The target is the ribonuclease P protein component from the Patescibacteria group.

Target sequence: MLPKENRLRLDKDIKTLFAKGKGVFGVICGIKYRSNHLSVSRFAVVVGIKVSKKAVVRNRLRRQIRAMLRQELEHFRPGYDLMILVRPAAVNQTRDEIQTDLLKNLKKTPVL

Starting antibody Fv, with heavy and light chains each numbered sequentially: VH: EVQLQQSGAELVRPGALVKLSCKASGFTLRDSFIHWVKQRPEQGLELIGWIDAKDGETIYDPKFQDKASITADTSSNTAYLQLSSLTSEDTAVYYCARWVDYTLKYWGQGTTLTVSS VL: DIKMTQSPSSMSASLGESVTITCKASRDVFDFLSWYQQKPWKSPKTLIYYADNLEDGVPSRFSGSGSGQDYSLTISSLESDDTATYYCLQLFSELGTFGSGTKLELK

Every structure here is modelled, and every statement about binding is a prediction drawn from those models, not a measurement.

## Design 1

What does light F30Y do in CDR-L1?

Prediction: The design is more likely to bind, by the model, and becomes the running best. The ring keeps its packing on target F25, G30 and R87, trades C29 for L85, and gains a hydrogen bond to the G26 backbone. Light F32 loses target L85. The hydroxyl probably helps by adding a polar anchor to a ring that already fits.

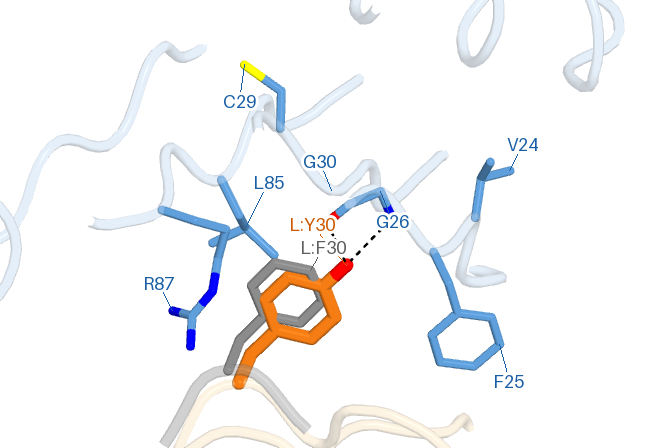
Light F30Y near target F25, G26 and R87, with the old side chain gray, the new one orange and target residues blue. Here and below, any dashes link polar atoms that lie close in one sampled model; the text goes by what most predictions agree on, which may be fewer bonds.

## Design 2

How does heavy W50E fare in CDR-H2?

Prediction: It is predicted to weaken binding greatly. Tryptophan lies against target A19 and K20, but with glutamate the model finds no reliable pose. An acid may be a poor substitute for that nonpolar surface, especially as heavy D52, D55 and E57 already pair with target K20.

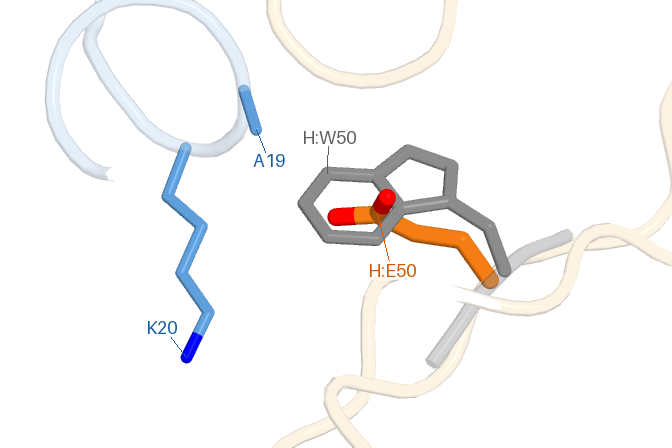
Heavy W50E beside target A19 and K20.

## Design 3

What if light D28Y and light F92T come together?

Prediction: Binding becomes far less likely, by the model. Light D28 forms a salt bridge with target R87, while light F92, in CDR-L3, rests on target F18, F25, K32 and L85. The pair removes both a charge and a ring, and with no trustworthy pose, neither can be singled out.

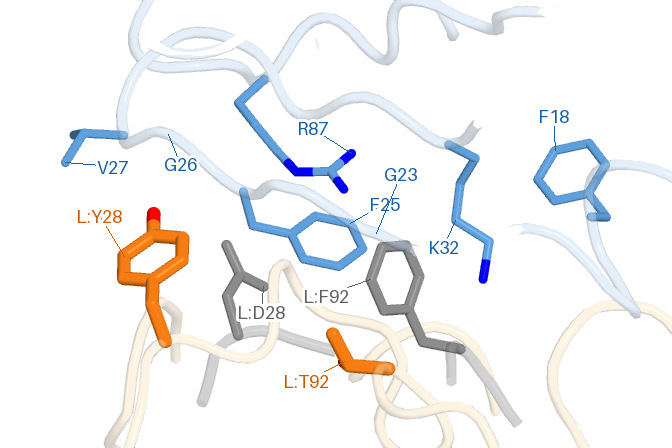
Light F92T and D28Y with target F18, F25, K32 and R87.

## Design 4

And light F92Y on its own?

Prediction: This change is predicted to weaken binding sharply. Tyrosine keeps the backbone hydrogen bond to target K32, meets G23 and bonds to the V24 backbone, but leaves F18, F25 and L85. Satisfying the hydroxyl may draw the ring off its hydrophobic patch, so a new hydrogen bond need not be a gain.

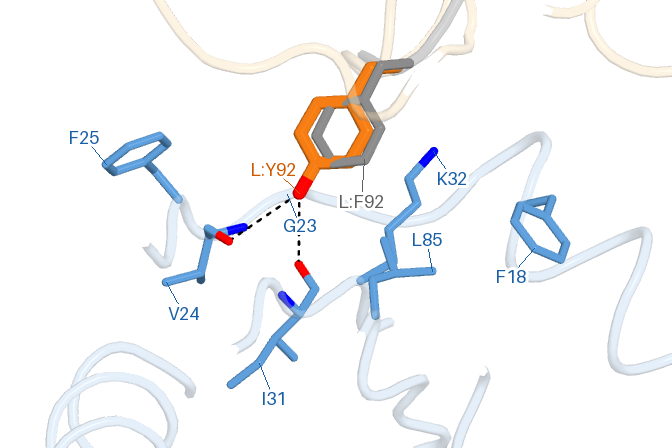
Light F92Y among target F18, V24, F25, K32 and L85.

## Design 5

What happens with light E94D in CDR-L3?

Prediction: The model makes this design less likely to bind. Glutamate lies along target G21 and K22, whereas aspartate only grazes A19, K20, G21 and K32. The charge is the same, so the shorter reach is the likely cause.

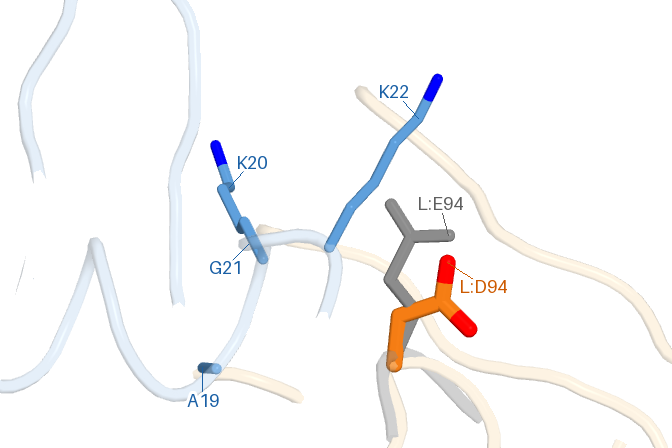
Light E94D beside target K20, G21 and K22.

## Design 6

What about light Y50L in CDR-L2?

Prediction: Weaker binding is predicted. In the running best, tyrosine only brushes target K50, and leucine holds no lasting contact. Elsewhere, heavy W99 gains target A19, and light F92 shifts from target F18 to G23. These contacts do not clearly explain the decline.

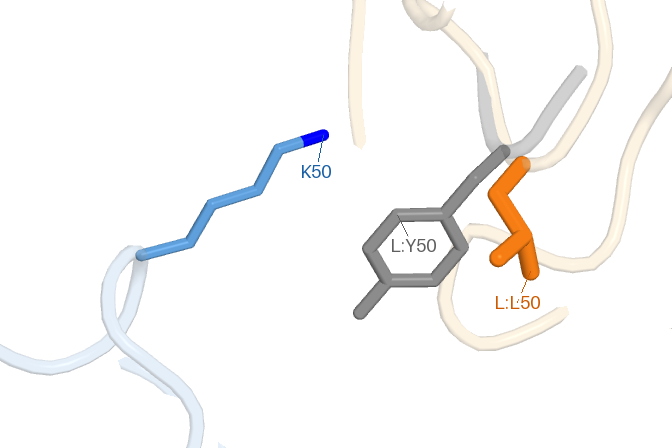
Light Y50L near target K50.

## Design 7

Where do heavy D31N and light F92V lead?

Prediction: Together they are predicted to weaken binding greatly, and no dependable pose emerges. Heavy D31, in CDR-H1, hardly reaches target K12, while light F92 has a broad footprint. Shrinking that ring to valine is the likelier cause, though it is not tested alone.

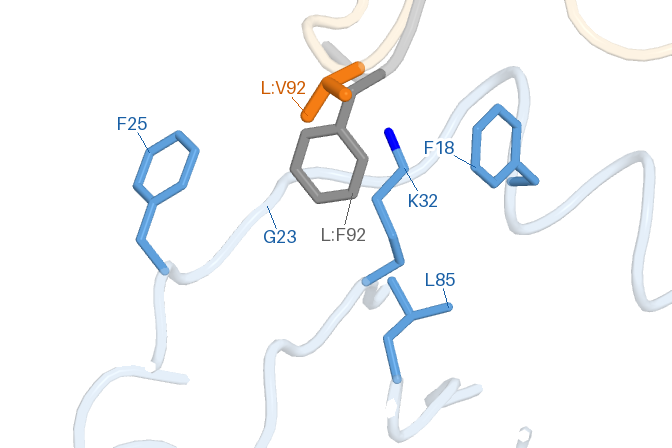
Light F92V laid onto the earlier design's pose, near target F18, F25, K32 and L85.

## Design 8

How do heavy D52N and light E94D combine?

Prediction: The design is much less likely to bind, by the model, which cannot place it with confidence. Heavy D52 forms a salt bridge with target K20 that neutral asparagine cannot make. Light E94D alone costs less, which suggests that losing this charge adds to the damage.

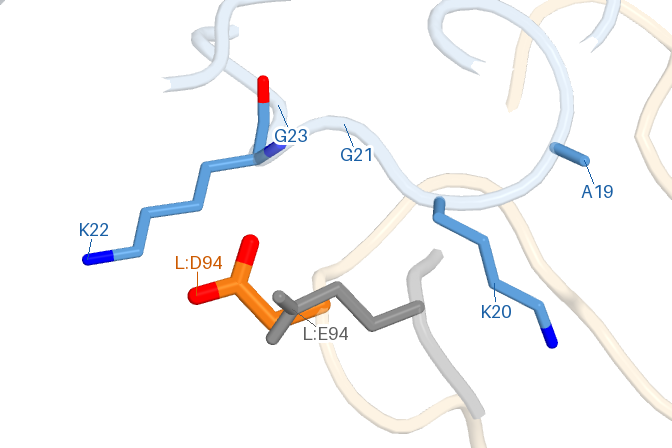
Light E94D with target K20, G21 and K22.

## Design 9

What follows from heavy Y102R with light S93N?

Prediction: The pair is predicted to weaken binding. Arginine in CDR-H3 still meets target F18, and light 93 stays marginal, skimming target G21 and G23 instead of K32. Among other shifts, heavy W99 loses target K15 and heavy E57 loses its salt bridge to target R34. A positive charge may sit poorly near K15, but the two changes are not separated.

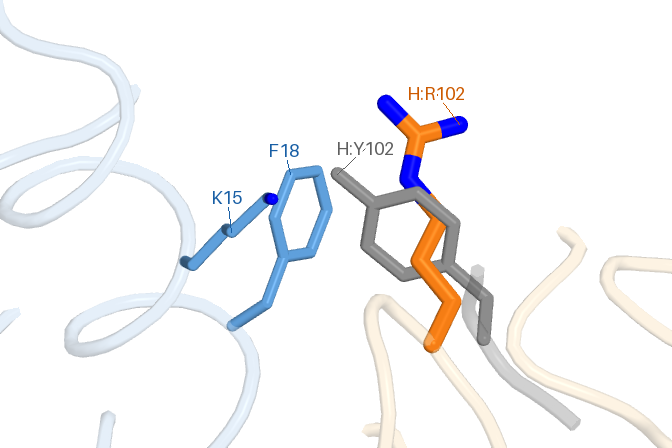
Heavy Y102R beside target K15 and F18.

## Design 10

Suppose heavy Y102F is paired with light Y30F?

Prediction: By the model, binding is far less likely. Both rings keep much of their packing, but light 30 gives up its hydrogen bond to target G26. Heavy D101 also loses its salt bridge to target K15, and light F92 leaves target F18. Design 1 suggests that the light 30 hydroxyl accounts for part of the drop; the share of heavy Y102F is uncertain.

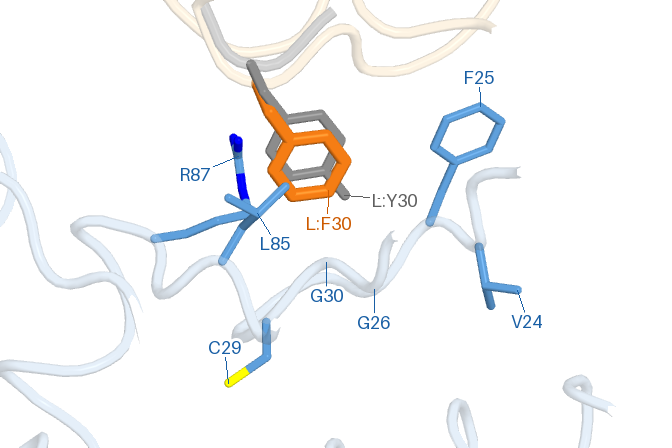
Light Y30F near target F25, G26 and R87.

## Design 11

What do light Y50K and light E94Q bring?

Prediction: They are predicted to strengthen binding, and both join light Y30 in the running best. Glutamine keeps glutamate's length, stays on target K22 and forms a hydrogen bond to the K20 backbone, which its amide is suited to donate. The new lysine, unlike the tyrosine that brushed target K50, has no persistent partner.

Heavy F33 gains target T16 and K20, and heavy W99 gains A19, while heavy W50 and E57 give up some contacts. Glutamine offers the clearer explanation, but neither change is isolated.

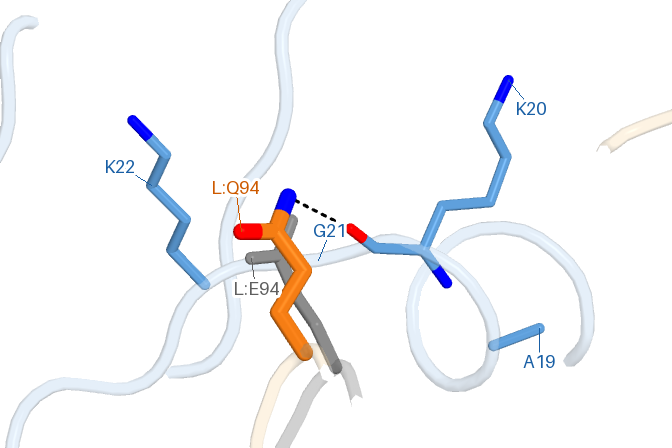
Light E94Q beside target K20, G21 and K22.

## Design 12

What comes of heavy W50I with light F32L?

Prediction: This design is more likely to bind, by the model, and both changes enter the running best. Tryptophan's packing on target K20 gives way to isoleucine's faint touch on A19, and heavy I59 takes over at K20. Leucine in CDR-L1 keeps target F18 but not L85, while light F92 gains target V24.

Smaller hydrophobic residues may let their neighbors settle closer, though the credit belongs to the pair. Set beside heavy W50E, this suggests that nonpolar character matters more than bulk at heavy 50.

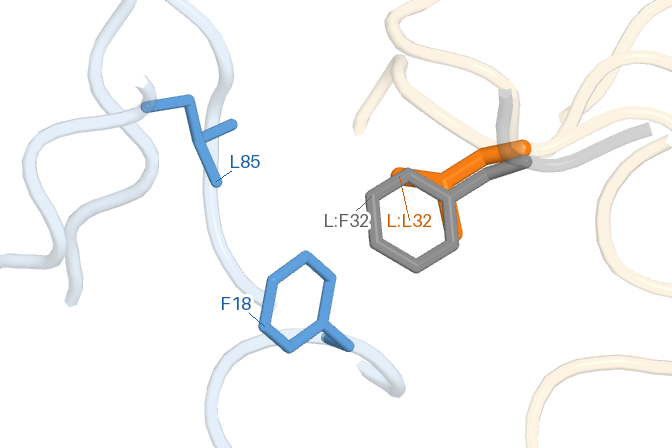
Light F32L with target F18 and L85.

## Design 13

How about light D28E and light L32V?

Prediction: The model expects them to weaken binding. Glutamate keeps the salt bridge to target R87 but packs there instead of on F25, and valine still meets target F18. Heavy F33 loses target K20, and light F92 loses V24. The altered lengths may loosen the surrounding fit, with either change responsible, or both.

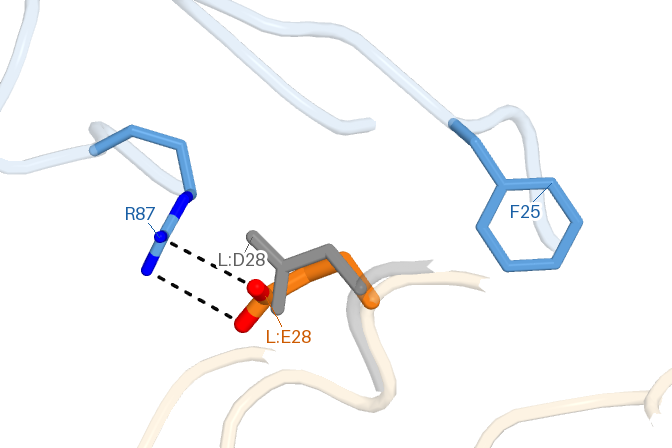
Light D28E beside target F25 and R87.

## Design 14

What is the effect of heavy F33Y with light F92G?

Prediction: Binding is far less likely, by the model, and the pose is unreliable. In the running best, heavy F33 covers target T16, A19 and K20, and light F92 covers target G23, V24, K32 and L85. Glycine removes the latter side chain entirely, a plausible cause, although the hydroxyl at heavy 33 may contribute.

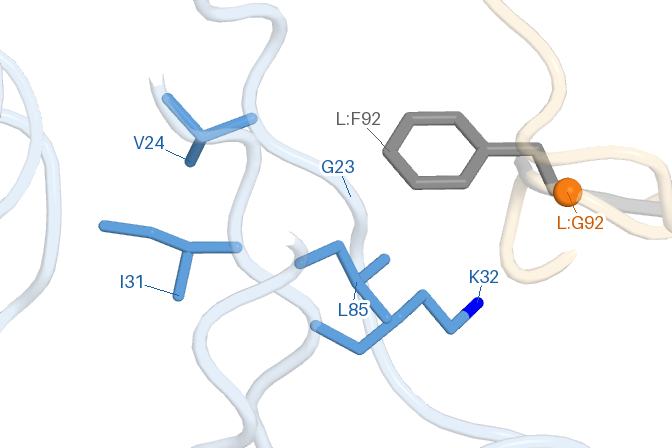
Light F92G laid onto the earlier design's pose, near target V24, K32 and L85.

## Design 15

How does light F92N fare alongside light S93R?

Prediction: A large weakening of binding is predicted, with no convincing pose. Asparagine puts a small polar group where the ring meets target V24 and L85. Arginine replaces a serine that just reaches target G21 and K32, bringing positive charge toward that lysine. Either could be costly.

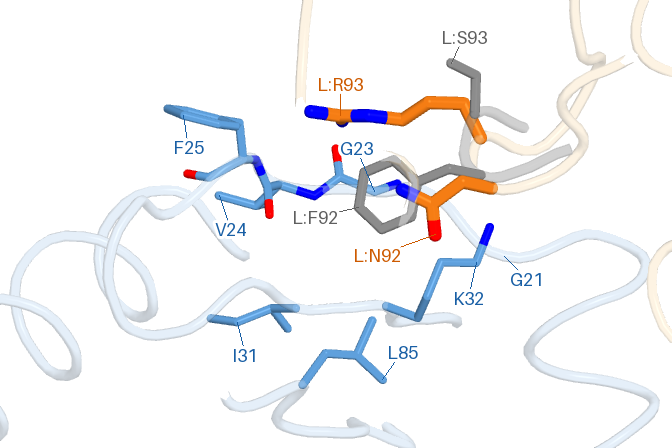
Light F92N and S93R laid onto the earlier design's pose, near target G21, V24, K32 and L85.

## What the target wants

Design 12 is the overall best, carrying heavy W50I and light F30Y, F32L, Y50K and E94Q. Its modelled interface is confident, and it is far more likely to bind than the start, by the model.

Final sequence: VH: EVQLQQSGAELVRPGALVKLSCKASGFTLRDSFIHWVKQRPEQGLELIGIIDAKDGETIYDPKFQDKASITADTSSNTAYLQLSSLTSEDTAVYYCARWVDYTLKYWGQGTTLTVSS VL: DIKMTQSPSSMSASLGESVTITCKASRDVYDLLSWYQQKPWKSPKTLIYKADNLEDGVPSRFSGSGSGQDYSLTISSLESDDTATYYCLQLFSQLGTFGSGTKLELK

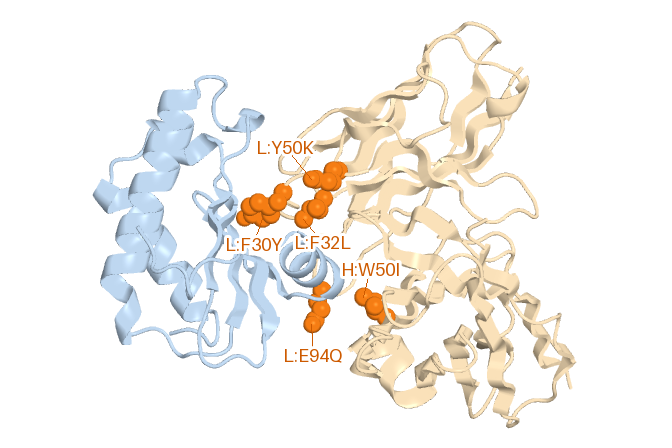
The final complex, with the target pale blue, the binder pale orange and side chains that differ from the start as orange spheres.

The predictions favor a hydrophobic center. Phenylalanine at light 92 lies against the target's strands, and every design replacing it fares far worse, though only tyrosine is tried alone. Heavy F33, W99 and Y102 and light L32 cover the target helix from K15 to K20, with a nonpolar residue at heavy 50.

Around that center, they favor tyrosine at light 30 and glutamine at light 94, each bonding to target backbone. Acids meet the target's positive charges: heavy D52, D55 and E57 at K20, heavy D101 at K15, light D28 at R87, and light D31 and D52 at K50.

The predictions argue against replacing light F92, putting glutamate at heavy 50 or leucine at light 50, and shortening light 94 to aspartate. On evidence from paired changes only, they also discourage altering heavy D52, heavy Y102 or light D28, or trimming light 32 to valine.